# Tuning a nanobody interface against RimM

The target is RimM, a bacterial ribosome maturation factor that helps assemble the small ribosomal subunit.

Target sequence: MKKPDLQYLGKFIKLFSFKGELIMFSEVNPESLTNLESIFIDLNGSYIPYNTGYIKPHKKNNYRLQIKGINNEADAKYLLKKEIYISYDKKLNSKSEDIPFNIQKNFNVFNNNDFIGKVFSIINNNGQCVIEVQINSKMILIPLVNDFIEEINPKKEEIKMILPEGLLDL

The binder is a nanobody of 117 residues, numbered sequentially along its chain rather than by an antibody convention.

Starting nanobody: QVQLVESGGGLVQAGDSLRLSCAASGRTFDILVMGWFRQAPGKERERVASINLLIGRTDYADSVKGRFTISRDNAKRTLYLQMNTLKPEDTAVYYCAAVVRSPARYWGQGTQVTVSS

Folding the sequences together gives this model.
């Protein structure tokens, strides 16, 4: 099968039931998932389509998924830690006003323990969040994804990140 | 892993237009930000333009604003740089770059653009 044009949605992190339901971690808002009828699962470099039954919030950034055809724990177990994708030509609907991270304007941003700036604004596009940070008189867009986040400390108003080389130059 | 291959460079006259392409392959679905850099002989590599794929926002170096346009064709997984009103100072090797969710940065091999007066 030709690889479709896909975007990352999330990852299966745990089993939910003996009936084959799974918990997906995803940084998108639940409202962005309301019309999602099919997903692609990365099975060792092959992107296999599956139809979804339902998607429901479970906890912050966690969603309970039923996958059609996955009806027992043994089949669901094979999907643990697998990455989930959706087609680029399917737009995630509904603007979410909720930010999936506990952050606000003026939080201090650190990269590898070095202060780089404060959050100027938070931009949410269908649950995919980017922060604007002023660094050396330039406004830099930093994706808010778990892979870049070491820690968020709301009490100290701090975000500790480990950013890939070159991100701040883009 | 992600592989980036640039094309579309060449020799042109000042005032001409040129379009660069960057074909992405591999785990392209993890790409969050893409951009174009350039490096002239004896100079440091500098950013030309970038696009944040999560929100669709573009940014440009001051030296190219109004002349260059970055865009992406999602179906072809290809990044473009449309370069209009080229000047001799635009002469450089142009590199495509991508930053991915599994925090890494990938570079292409570069494509030469030469603008004669």

The site on RimM combines a hydrophobic surface with scattered negative charge. The hydrophobic part runs from the strand residues Ile123, Val130 and Leu141 across Pro143, Val145 and Phe148 to Pro164, Leu167 and the terminal Leu170. The acidic residues include Glu27, Asp42, Glu83, Asp147 and Glu165.

All structures and binding effects here are computed, not measured. Each variant is compared with the baseline, the best design up to that point.

## 1. F29N/V33A/I55F

Replacing Phe29 and Val33 in CDR1 together with Ile55 in CDR2 is predicted to destabilize the complex severely. In the baseline, Phe29 lies against the target's Lys3, Leu6, Tyr47 and Tyr85, Val33 meets Leu170, and Ile55 rests on Ile123, Val130 and Leu141. The variant removes hydrophobic surface at the first two positions and adds a rigid ring at the third. It yields no reliable binding geometry, and the loss cannot be assigned to any one replacement.

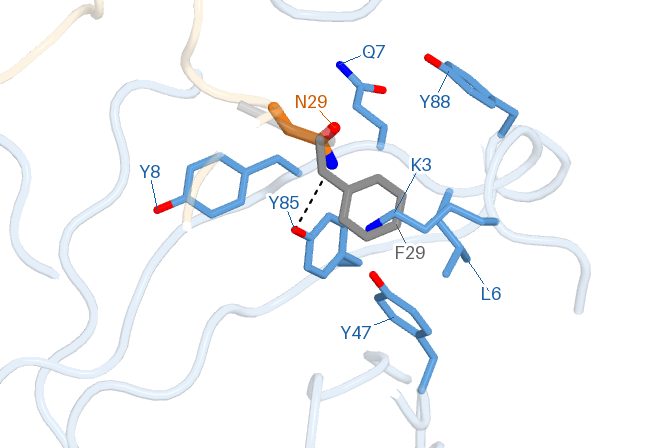
F29N near the target's Leu6, Tyr47 and Tyr85, with the old side chain in gray, the new one in orange and target residues in blue. Dashes in these pictures mark polar contacts in a single prediction; some don't hold up in repeat predictions, and the text doesn't count them.

## 2. D30Y/R101M/R105H

With one replacement in CDR1 and two in CDR3, this variant comes out far behind in the prediction. The binder's Asp30 hydrogen-bonds to the target's Tyr85, though it lies near the like charge of Glu83. Arg101 forms a salt bridge with Glu27, and Arg105 with Glu165. Methionine is neutral and histidine mostly so, making lost charge pairing a plausible cause. The variant cannot be placed with confidence, however, and Tyr30 may also contribute.

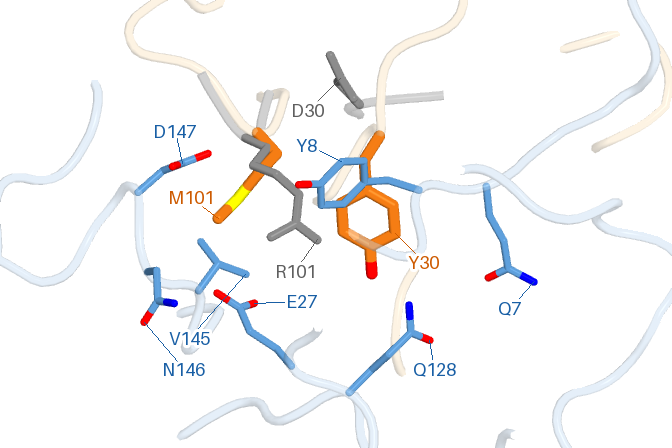
R101M and D30Y laid onto the baseline pose, with the target's Tyr8, Glu27, Val145 and Asp147.

## 3. N52W

Tryptophan at position 52 of CDR2 is predicted to diminish binding sharply. The original asparagine only grazes the target's Val130, Leu141 and Pro143. A larger nonpolar group might seem suited to these neighbors, but no dependable pose emerges. The indole ring may be hard to accommodate in this arrangement of the interface.

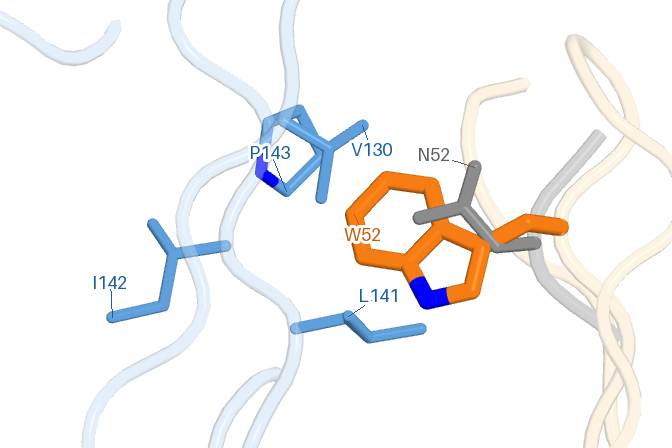
N52W laid onto the baseline pose, beside the target's Val130, Leu141 and Pro143.

## 4. F29S

Serine at position 29 of CDR1 is predicted to be tolerated, with essentially no change. It keeps none of the phenylalanine's packing against the target's Lys3, Leu6, Tyr47 and Tyr85. The pose shifts, and the binder's Arg27 loses its salt bridges to Asp42 and Glu83, while Asp30 escapes the like charge of Glu83. That relief may offset some losses, but the contacts do not fully explain the tie. The baseline keeps Phe29.

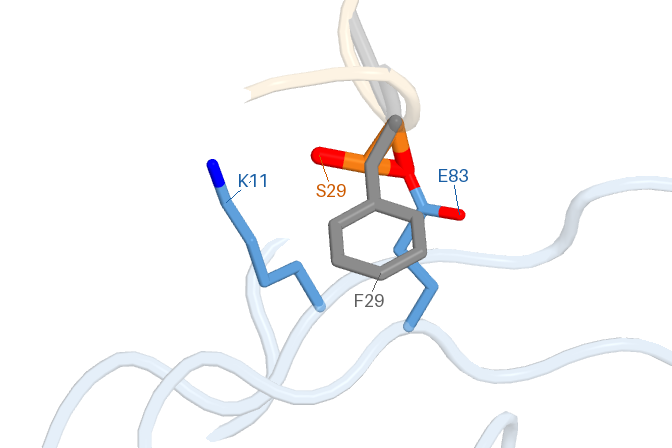
F29S, with the old binder laid onto the new pose and the target's Lys11 and Glu83 shown.

## 5. S50T

This conservative CDR2 replacement is predicted to be highly damaging. The binder's Ser50 sits against the target's Leu170 and hydrogen-bonds to its backbone. Threonine retains the hydroxyl but adds a methyl group, which could crowd the contact or turn the hydroxyl away. Without a trustworthy pose for the variant, this remains an inference.

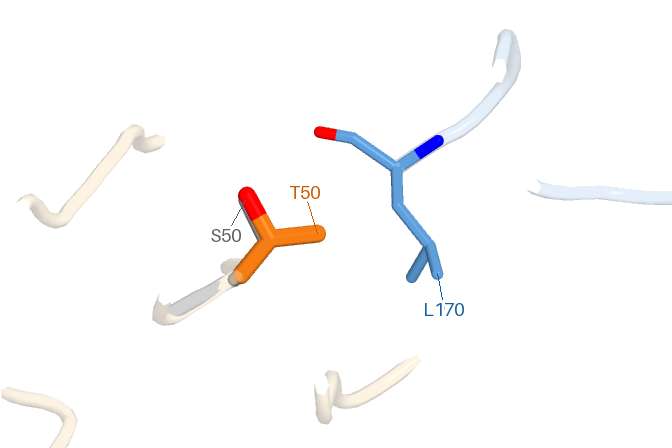
S50T laid onto the baseline pose, next to the target's Leu170.

## 6. I55L

Exchanging isoleucine for leucine in CDR2 is predicted to destabilize the complex. Ile55 fits against the target's Ile123, Val130 and Leu141, whereas the leucine variant has no well-defined pose. The two side chains are isomers of similar hydrophobicity, so the position of the branch probably matters on this strand surface.

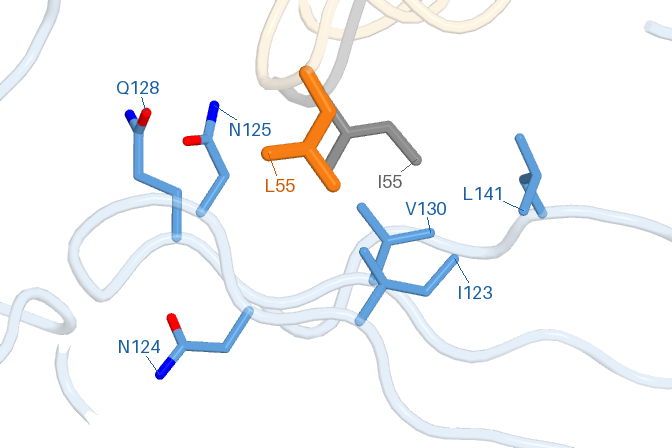
I55L laid onto the baseline pose, near the target's Ile123, Val130 and Leu141.

## 7. P103R

Arginine at position 103 of CDR3 is predicted to boost binding greatly. Proline packs against the target's Phe148 and Pro164. Arginine preserves those contacts, reaches Ile162 and adds a hydrogen bond to the backbone of Asp147. Its long aliphatic stem and polar tip appear well matched to a hydrophobic patch edged with backbone groups.

The gain comes despite a shift in pose that separates the binder's Arg27 from Asp42 and Glu83, and Phe29 from Leu6. P103R enters the baseline.

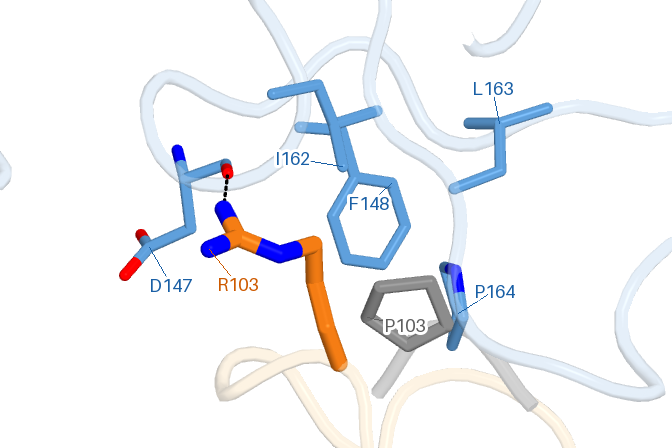
P103R among the target's Asp147, Phe148, Ile162 and Pro164.

## 8. L32N

Asparagine at position 32 of CDR1 falls far behind the baseline in the prediction. Leu32 rests on the target's Pro143, Val145 and Phe148. Asparagine is of roughly similar size, but its amide would give up water for nonpolar neighbors offering little hydrogen bonding. This likely explains why no convincing complex is found.

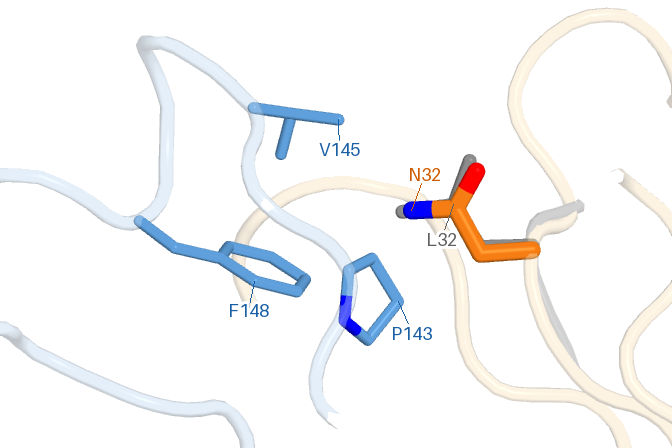
L32N laid onto the baseline pose, facing the target's Pro143, Val145 and Phe148.

## 9. N52W

Tested again, now alongside Arg103, this CDR2 replacement is predicted to diminish binding. Asn52 touches the target's Leu141. Trp52 hydrogen-bonds to that residue's backbone and extends the packing to Pro143 and Leu170, while the binder's Val33 also gains Pro143.

Elsewhere in CDR2, however, Leu54 loses Val130 and Pro143, and Ile55 loses Leu141. The ring seems to win its contacts at its neighbors' expense, and the baseline keeps Asn52.

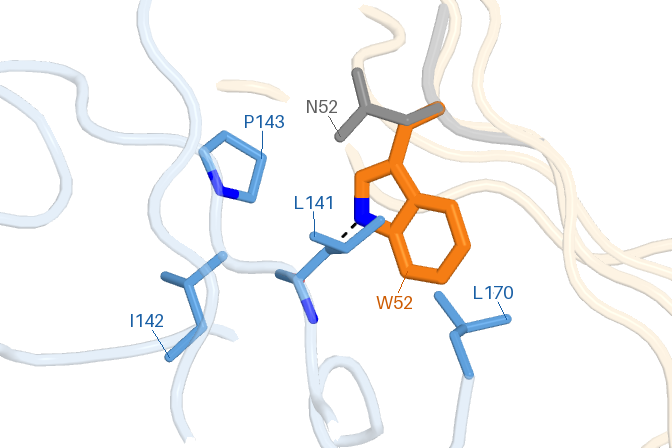
N52W near the target's Leu141, Pro143 and Leu170, with the old binder laid onto the new pose.

## 10. L32V

Shortening residue 32 of CDR1 to valine is predicted to be damaging. Of the leucine's target partners, valine keeps Pro143 but loses Val145 and Phe148. As the pose shifts, the binder's Arg103 picks up Leu163 and Arg101 stops packing against Asp147. Together with the larger loss for asparagine, this suggests that the position needs both nonpolar character and reach.

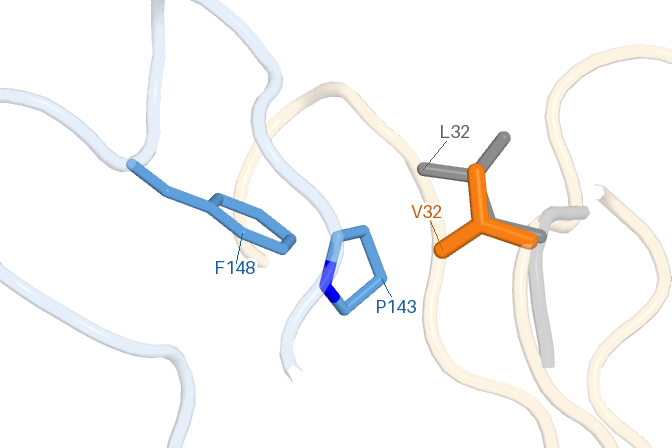
L32V beside the target's Pro143 and Phe148, with the old binder laid onto the new pose.

## 11. N52W/G56D/S102R

These replacements, two in CDR2 and one in CDR3, together come out ahead in the prediction. Trp52 again hydrogen-bonds to the backbone of the target's Leu141 and packs on Leu141, Pro143 and Leu170. Asp56, like the glycine before it, has no lasting target contact. Arg102 forms salt bridges with Asp42 and Glu83, where serine had no stable partner.

In the shifted pose, the binder's Arg27 regains the same acidic residues and hydrogen-bonds to Tyr47. Arg47 moves away from the like charge of the target's Lys138, although Leu54 loses Pro143 and Ile55 loses Leu141. Since N52W alone is unfavorable, the added charge pairing is an attractive explanation, but neither S102R nor G56D is tested separately. All three replacements are carried forward.

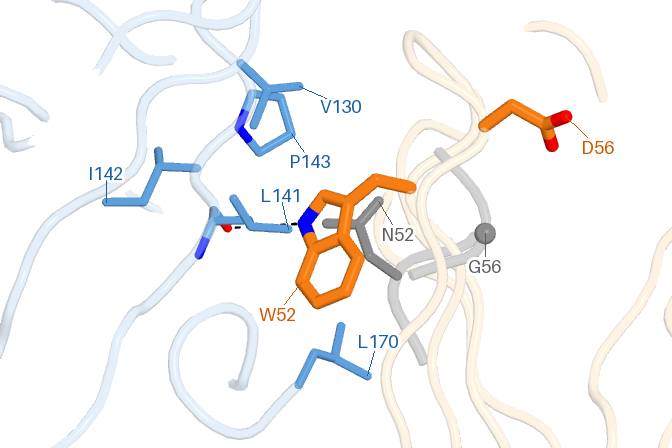
N52W and G56D, with the target's Val130, Leu141, Pro143 and Leu170.

## 12. L32I/A104G/R105Y

Combining one CDR1 replacement with two in CDR3 is predicted to destabilize the complex strongly. In the baseline, Leu32 covers the target's Pro143, Val145 and Phe148, Ala104 brushes Pro164, and Arg105 pairs with Glu165. Isoleucine changes the branching, glycine may loosen the loop, and tyrosine removes a positive charge. No credible pose results, and these possible causes cannot be separated.

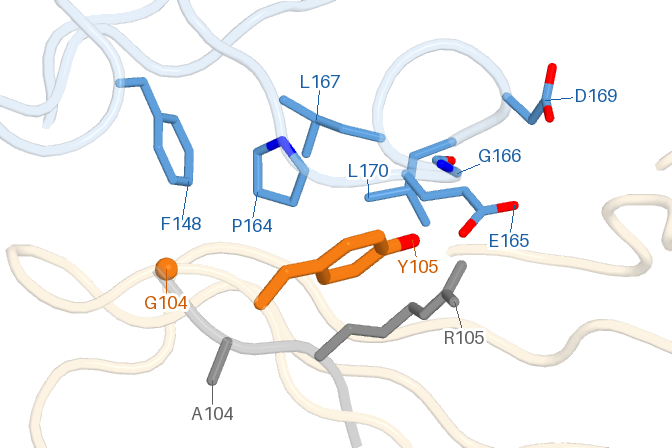
R105Y and A104G near the target's Pro164, Glu165 and Gly166.

## 13. V99W

Enlarging residue 99 of CDR3 to tryptophan is predicted to be advantageous. Valine contacts the target's Pro164, Leu167 and Leu170. Tryptophan keeps these partners, adds Gly166 and hydrogen-bonds to the backbone of Glu165. The binder's Val33 gives up Leu170 and Arg105 gives up Gly166, but this end of the target evidently has room for a broad ring that can also donate a hydrogen bond. V99W joins the baseline.

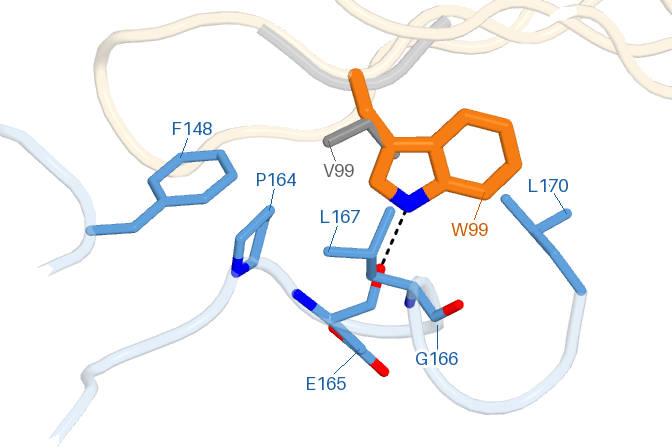
V99W beside the target's Pro164, Glu165, Gly166, Leu167 and Leu170.

## 14. V100I

Isoleucine at position 100 of CDR3 comes out level with the baseline in the prediction. Both it and valine make only marginal contact with the target's Phe148, so the extra carbon probably buries little surface. Val100 is retained.

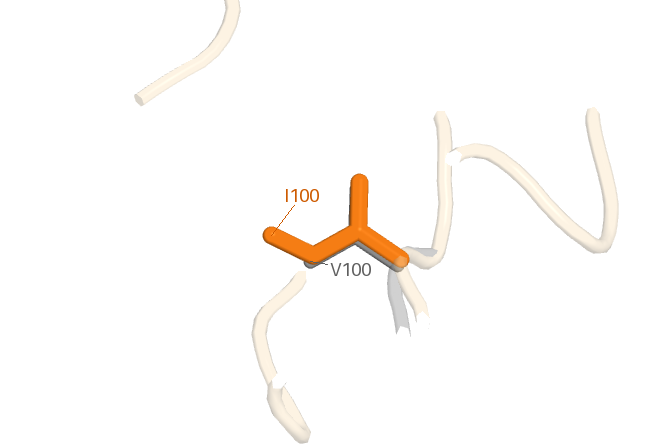
V100I, with no target residue close enough to be drawn.

## 15. L32E/I55V/R105M

A replacement in each of the three CDRs is predicted to diminish binding drastically. Glu32 would bring a charge to the target's nonpolar Pro143, Val145 and Phe148. Val55 has less reach toward Ile123 and Val130 than isoleucine, and Met105 cannot form the arginine's salt bridge with Glu165. Any of these could contribute, and the variant's position on the target is too uncertain to say more.

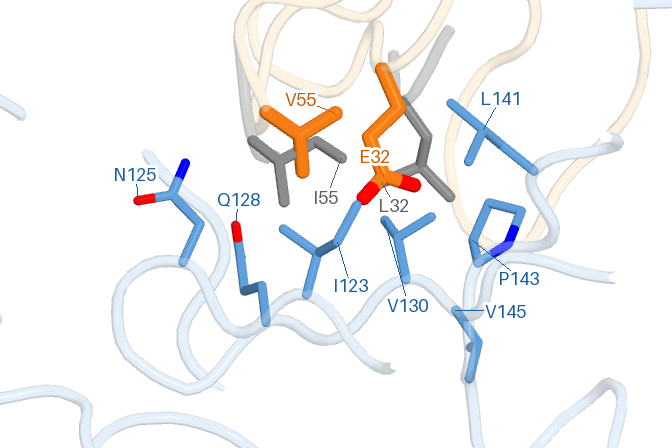
I55V and L32E, with the target's Ile123, Val130, Pro143 and Val145.

## 16. R101F

Phenylalanine at position 101 of CDR3 is predicted to be very damaging. Arg101 packs against the target's Tyr8, Val145 and Asp147 and forms salt bridges with Glu27 and Asp147. The ring still touches Val145 and Asp147 and meets Ser46 and Ile48, but it loses Tyr8 and cannot pair with a carboxylate. The pose shifts, detaching the binder's Arg27 from Asp42, Tyr47 and Glu83. Nonpolar packing appears to be a poor substitute for charge here.

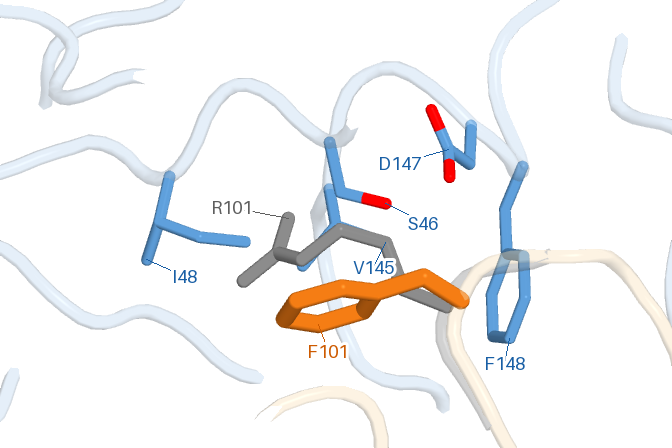
R101F near the target's Ser46, Ile48, Val145 and Asp147, with the old binder laid onto the new pose.

## The resulting design

The best design is variant 13, which carries N52W/G56D/V99W/S102R/P103R. It comes out far ahead of the starting nanobody in the prediction, and its interface is modelled with confidence.

Final nanobody: QVQLVESGGGLVQAGDSLRLSCAASGRTFDILVMGWFRQAPGKERERVASIWLLIDRTDYADSVKGRFTISRDNAKRTLYLQMNTLKPEDTAVYYCAAWVRRRARYWGQGTQVTVSS

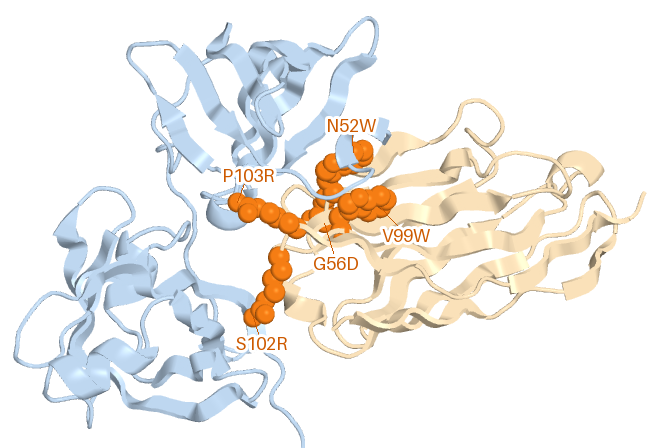
The whole final complex, with RimM in pale blue, the nanobody in pale orange and side chains that differ from the start as orange spheres.

## What RimM asks of a binder

The predictions favor an arginine-rich CDR3. Arg103 has strong individual support, packing against the target's Phe148 and Ile162 while hydrogen-bonding to nearby backbone. So does Arg101, which pairs with Glu27 and Asp147. The binder's Arg27 and Arg102 face Asp42 and Glu83, and Arg105 faces Glu165, although their separate contributions are untested.

On the hydrophobic surface, the predictions favor closely matched shapes: leucine at binder position 32 against Pro143, Val145 and Phe148, isoleucine at 55 against Ile123 and Val130, and tryptophan at 99 against the target's C-terminal segment. Trp52 is supported only in combination with G56D/S102R. Positions 29 and 100 appear more forgiving, on the evidence of one isolated replacement each.

The predictions argue against a polar or shorter side chain at binder position 32, removal of the charge at 101, and even the modest changes S50T and I55L.